Shaping an antibody Fv against a YchJ family protein

A phenylalanine sits at the very end of the target sequence, and in the starting model both chains of the antibody gather around its ring. The target is a YchJ family protein from Actinomycetes, possibly a single domain of it. Every structure and effect described here comes from computation, and none has been measured.

Target sequence: MAPTAERLMRSRFTAFARNDIDHLLRSWHPSTRPALLEPYAGLRWYRLDILRTERGGPFDRDGVVEFRAFHKGDRVGEQHEVSSFVREDGAWFYVAAF

Starting Fv: VH: EVKLVESGGGLVKPGGSLKLSCAASGFTLGLYAMSWIRQTPEKRLEWVATILSGGTRGYYPDSVKGRFTISKDNARNTLYLQMSSLRSGDTALYYCTRSEEEIGGLVVWGQGTTVTVSS VL: DVLMTQTPLSLPVSLGDQASISCRSSQSLVYFSPNRYLEWYLQKPGQSPKLLIYKISNRFSGVPDRFSGSGSGTDFTLKISRVEAEDLGVYYCFQTATLPRTFGSGTKLEIK

Numbering runs sequentially along each chain. Binder residues carry VH or VL, and residues without a prefix belong to the target. Each trial is compared with the parent sequence, the best design up to that point.

If I introduce F to V at VL position 32, does predicted binding go down? No, it holds steady, and the parent sequence is kept. In CDR-L1, VL F32 fills a largely hydrophobic pocket lined by M9, F13, F16, W45, F67 and A69. Valine no longer reaches A69 but keeps the other hydrophobic partners and the backbone hydrogen bond to E81, so the full ring seems dispensable.

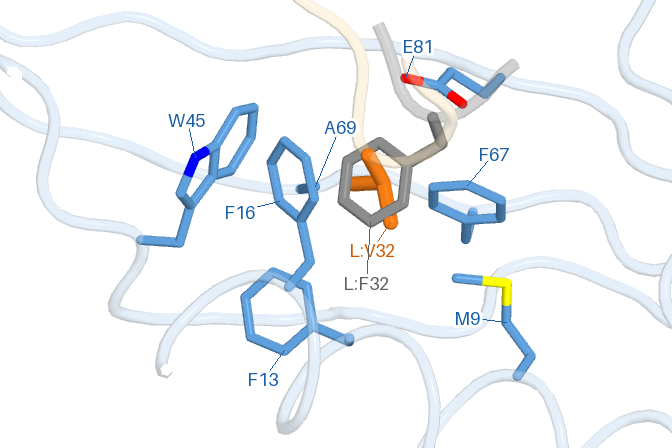
F to V at VL position 32 among M9, F13, F16, W45, F67, A69 and E81, with the old side chain gray, the new one orange and the target's residues blue. In every panel, a dashed line is a polar contact in that particular model; the text goes by what most predictions agree on, which may be fewer bonds.

What is the expected affinity change for Y to I at VH position 59, E to N at VH position 101 and Q to T at VL position 27? None to speak of, so nothing carries forward. In CDR-H2, VH I59 still leans on V82 but gives up F98. VH N101 loses a marginal contact, and VL T27 loses a hydrogen bond to the E78 backbone. A new hydrogen bond from VL S28 to Y40 may compensate.

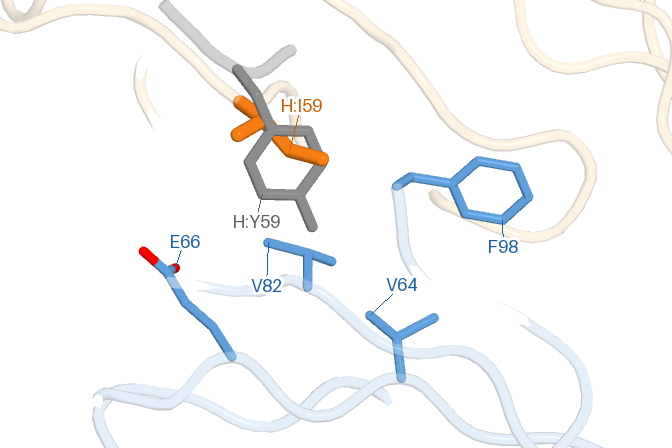
Y to I at VH position 59, with V64, E66, V82 and F98.

With Y to W at VH position 59, T to I at VL position 98 and L to V at VL position 99, does the modelled Fv hold onto the target as well as before? No, far less well, and the set is dropped. The original residues met V82, F98, Q79 and H80, with both VL residues hydrogen bonding to the H80 backbone. The variant cannot be placed reliably on the target, so neither the cause nor the responsible replacement can be identified.

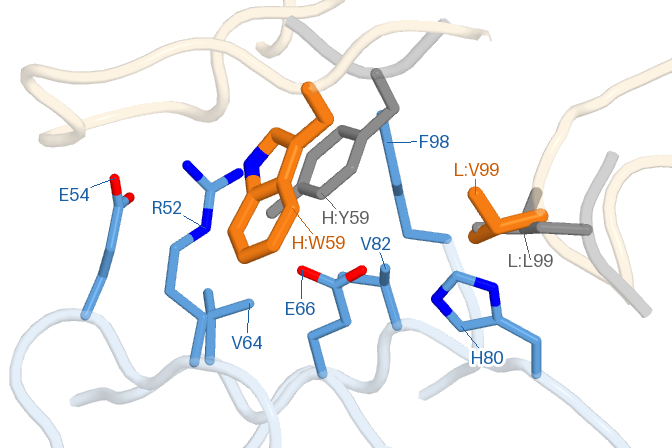
Y to W at VH position 59 and L to V at VL position 99, with R52, E54, V64, E66, H80, V82 and F98.

If I introduce V to L at VL position 30, does computed binding fall? No, it stays about level, and valine remains. VL V30 nestles against Y40, L43 and W45, and its backbone hydrogen bonds to Q79. Leucine keeps only Y40. The contacts do not explain why that loss costs so little.

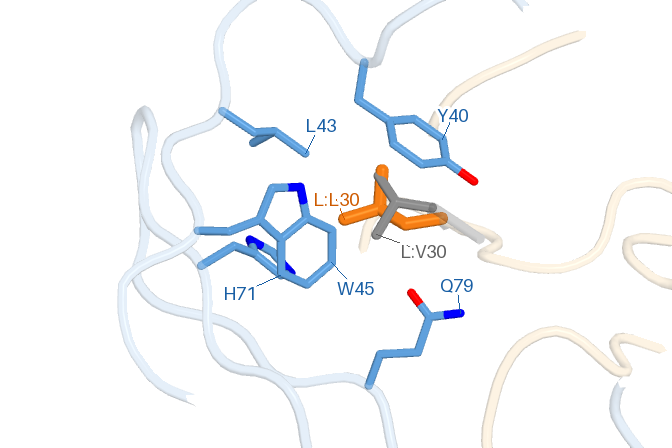
V to L at VL position 30, with Y40, L43, W45, H71 and Q79.

How is affinity expected to change with L to Y at VL position 99? It decreases, so leucine stays. This CDR-L3 residue pairs backbone to backbone with H80 and rests against H80 and F98. Tyrosine preserves the pairing, reaches V82 and hydrogen bonds to the F98 backbone, but stops packing against F98. That nonpolar contact may be worth more than the new polar one.

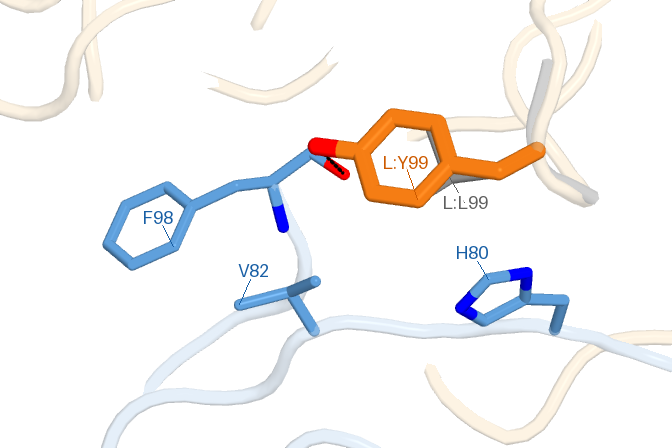
L to Y at VL position 99, with H80, V82 and F98.

Does the variant with A to P at VL position 97 hold on as well as before in the prediction? Yes, and even better, so it becomes the parent sequence. Alanine offered a backbone hydrogen bond to Q79. Proline instead lies against the target's E81 and A97, while neighboring VL T98 takes up a hydrogen bond to Q79. The ring plausibly adds packing and steadies CDR-L3.

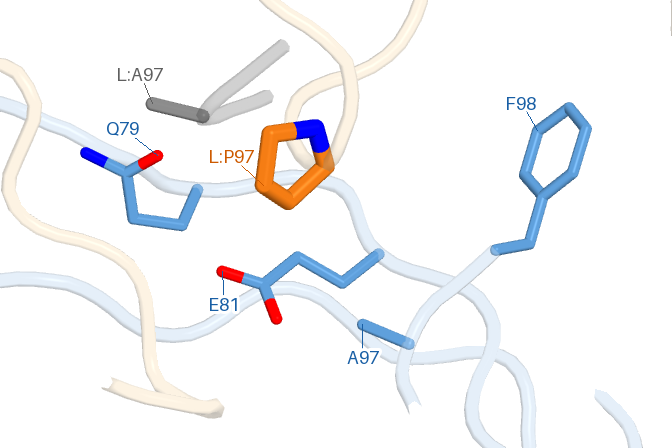
A to P at VL position 97, with the target's Q79, E81, A97 and F98.

If I combine V to G at VL position 30, P to V at VL position 34 and Y to L at VL position 37, does predicted binding go down? Yes, it drops, and none is kept. Glycine has no side chain to offer Y40, L43 and W45. VL P34 lay against F16, W28, L37 and Y40, whereas valine meets only W28 and the target's P34. VL L37 loses a faint contact. Thinner packing and a more flexible CDR-L1 are likely causes, though the individual effects cannot be separated.

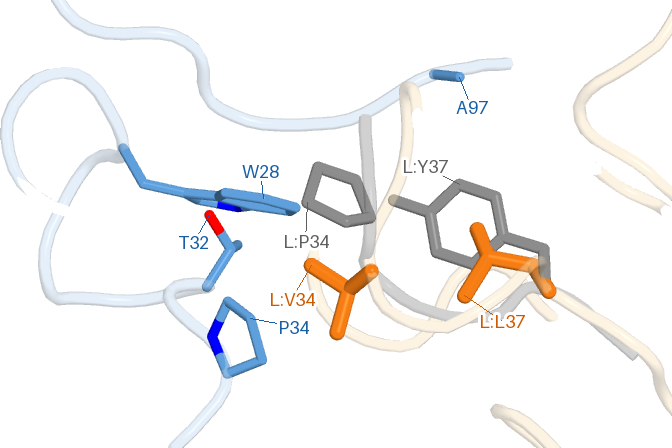
P to V at VL position 34 and Y to L at VL position 37, with the old binder laid onto the new pose beside the target's W28, T32, P34 and A97.

What is the expected affinity change for Y to F at VL position 37? A decrease, so tyrosine stays. It only grazes Y94 and A97, and phenylalanine makes no lasting contact. VL T98 also loses its hydrogen bond to Q79. The hydroxyl may help position the loops, but direct contacts explain little here.

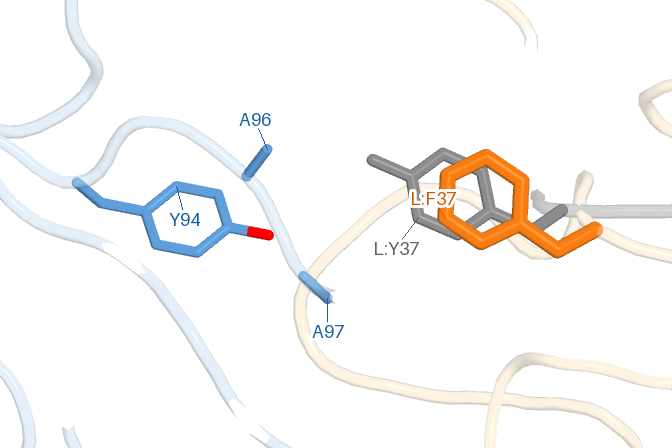
Y to F at VL position 37, with Y94, A96 and A97.

With R to N at VH position 57, G to H at VH position 104 and F to V at VL position 32, is the predicted hold as good as before? Yes, and better, and all three enter the parent sequence. VH R57 placed a positive charge beside R52. Neutral asparagine removes that likely repulsion and hydrogen bonds to E54, while VH T56 and VH G58 gain hydrogen bonds to E54 and R52. In CDR-H3, where glycine made no lasting contact, VH H104 packs against F98 and hydrogen bonds to the A97 backbone. VL V32 sits against F16, W45 and F67. The credit belongs to the set.

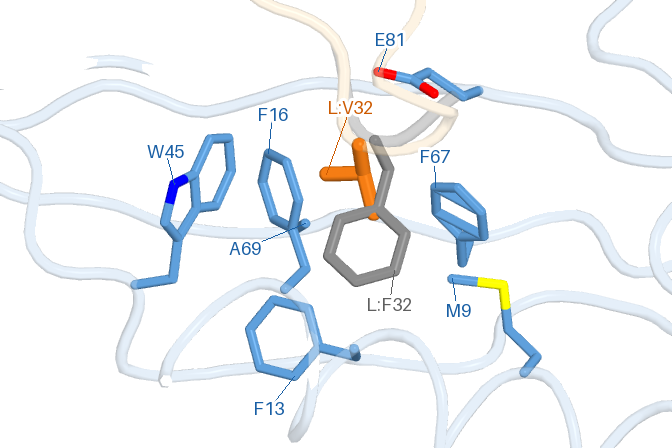
F to V at VL position 32, with M9, F13, F16, W45, F67, A69 and E81.

If I introduce N to T at VH position 57, E to N at VH position 101 and V to F at VL position 32, does modelled binding weaken? Yes, it drops, and the parent sequence stands. VH T57 keeps the hydrogen bonds to E54 but packs less against it, and VH N101 lets go of A96. VL F32 reaches M9 and F13, yet both it and VL S33 lose their hydrogen bonds to E81. Any of these changes could contribute.

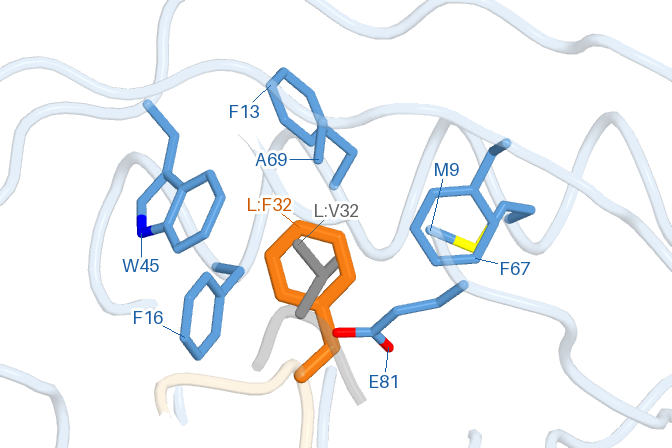
V to F at VL position 32, with M9, F13, F16, W45, F67, A69 and E81.

What happens to expected affinity with G to F at VH position 55, P to R at VL position 97 and R to F at VL position 101? Very little, and the set is left behind. VH F55 spreads over E54, R55, G63 and V64, where glycine hardly made contact. VL R97 trades proline's packing for a backbone hydrogen bond to Q79, and VL F101 meets F98 as arginine did. The Fv shifts and VH N57 loses a hydrogen bond to E54, so gains and losses may cancel.

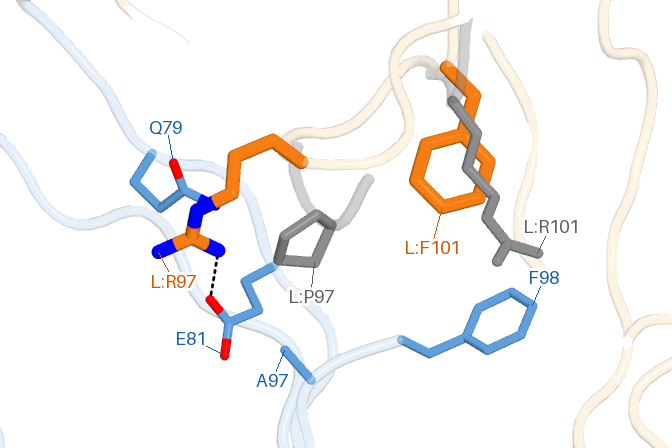
P to R at VL position 97 and R to F at VL position 101, with the target's Q79, E81, A97 and F98.

Does the variant with S to K at VL position 33 keep its predicted hold? No, it holds on far less well, and serine stays. VL S33 hydrogen bonds to E81 and S83 and rests against Y94. With lysine the Fv moves, the residue meets E38 instead, and VL V30 and VL V32 come off W45. The long side chain probably cannot fit the serine's niche, even with an acidic partner there.

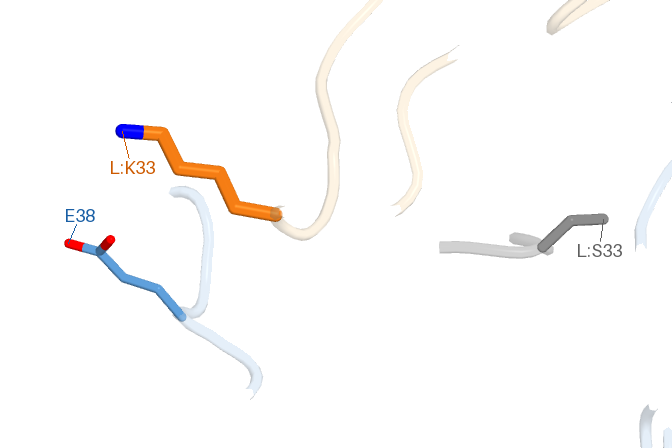
S to K at VL position 33, with the old binder laid onto the new pose beside E38.

If I introduce S to D at VH position 99, does computed binding go down? No, it goes up, and this becomes the parent sequence. Serine had no lasting target contact, while aspartate reaches F98. VH E101 now meets F98 too, and VL T96 hydrogen bonds to its backbone. Aspartate makes no salt bridge with the target, so the gain may come from a closer fit around F98.

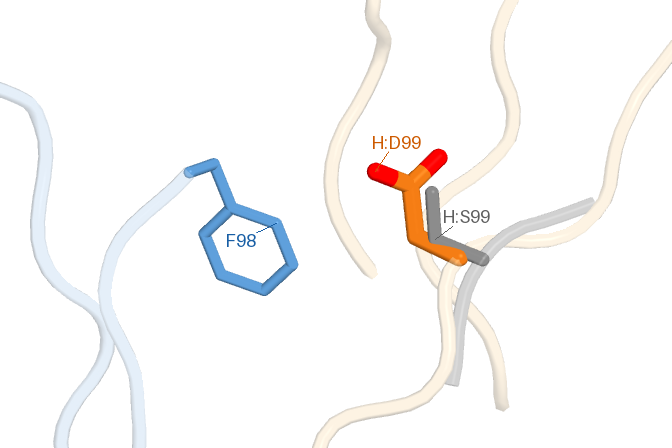
S to D at VH position 99, with F98.

What is the expected affinity change for S to L at VL position 33? A large decrease, so serine is retained. Leucine packs against Y94 but cannot reproduce the hydrogen bonds to E81 and S83. Since lysine also fares badly, the position seems to need a small polar side chain.

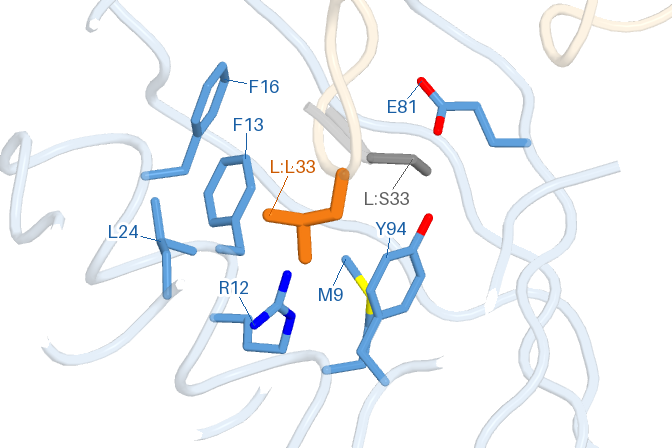
S to L at VL position 33, with M9, R12, F13, F16, L24, E81 and Y94.

With V to F at VL position 32 alone, does the modelled Fv hold on as well as before? No, less well, and valine stays. The ring adds M9, R12, F13 and A69 to its partners, but VL S33 again loses its hydrogen bonds to E81. The two side chains were about equal in the starting design, so valine's advantage seems to depend on context, perhaps by letting the neighboring serine engage E81.

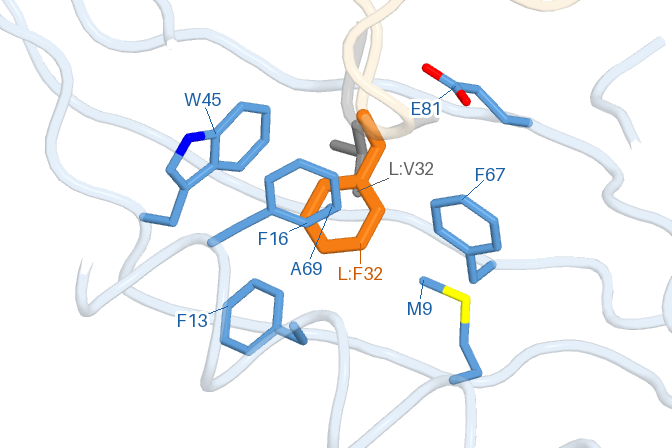
V to F at VL position 32, with M9, F13, F16, W45, F67, A69 and E81.

If I introduce A to L at VH position 33, does predicted binding go down? Yes, it drops, and alanine is kept. In CDR-H1, alanine packs against F98, while the larger leucine only brushes it. F98 gains VH T50, VH Y59 and VL L99 as partners but loses VH D99 and VH E101. The extra bulk seems to nudge the ring away from CDR-H3.

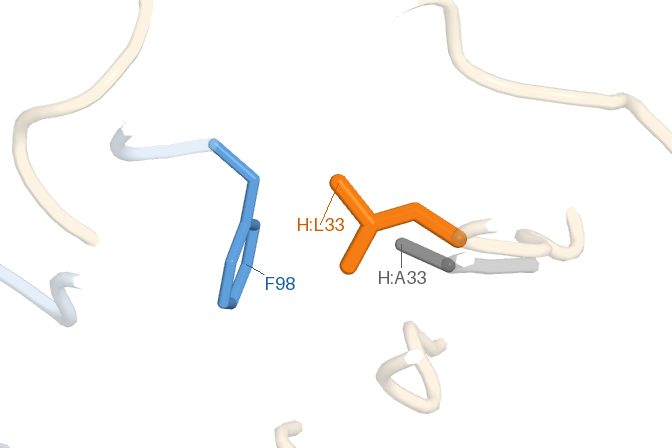
A to L at VH position 33, with F98.

The best design overall carries R to N at VH position 57, S to D at VH position 99, G to H at VH position 104, F to V at VL position 32 and A to P at VL position 97. It is predicted to bind far better than the starting Fv, with a confidently modelled interface.

Final Fv: VH: EVKLVESGGGLVKPGGSLKLSCAASGFTLGLYAMSWIRQTPEKRLEWVATILSGGTNGYYPDSVKGRFTISKDNARNTLYLQMSSLRSGDTALYYCTRDEEEIHGLVVWGQGTTVTVSS VL: DVLMTQTPLSLPVSLGDQASISCRSSQSLVYVSPNRYLEWYLQKPGQSPKLLIYKISNRFSGVPDRFSGSGSGTDFTLKISRVEAEDLGVYYCFQTPTLPRTFGSGTKLEIK

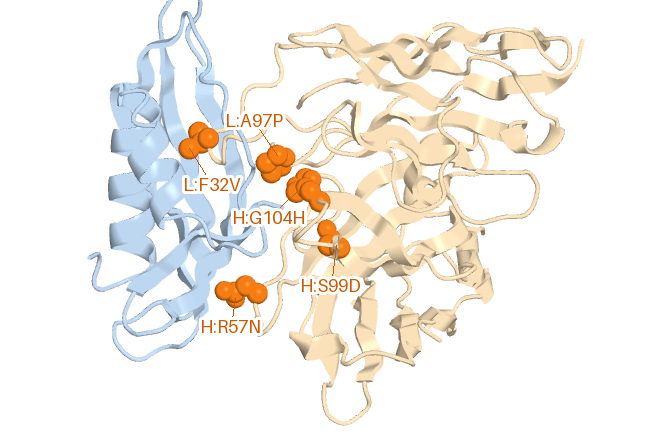
The whole final complex, with the target pale blue, the binder pale orange and side chains that differ from the start as orange spheres.

What does this target want from a binder? The predictions favor a close enclosure of F98, with small alanine at VH 33, aspartate at VH 99 and proline at VL 97, and leucine at VL 99 pairing with H80. Beside R52 and E54 they favor a neutral hydrogen bonding asparagine at VH 57, and beside A97 a histidine at VH 104, though these two improved the design only as part of a set.

In CDR-L1, the predictions favor compact valine at VL 32 against F16, W45 and F67, tyrosine at VL 37, and above all serine at VL 33 to bond with E81 and S83. They disfavor long or hydrophobic side chains at VL 33, added bulk at VH 33 or VL 99, and extra pocket filling that costs the hydrogen bonds to E81.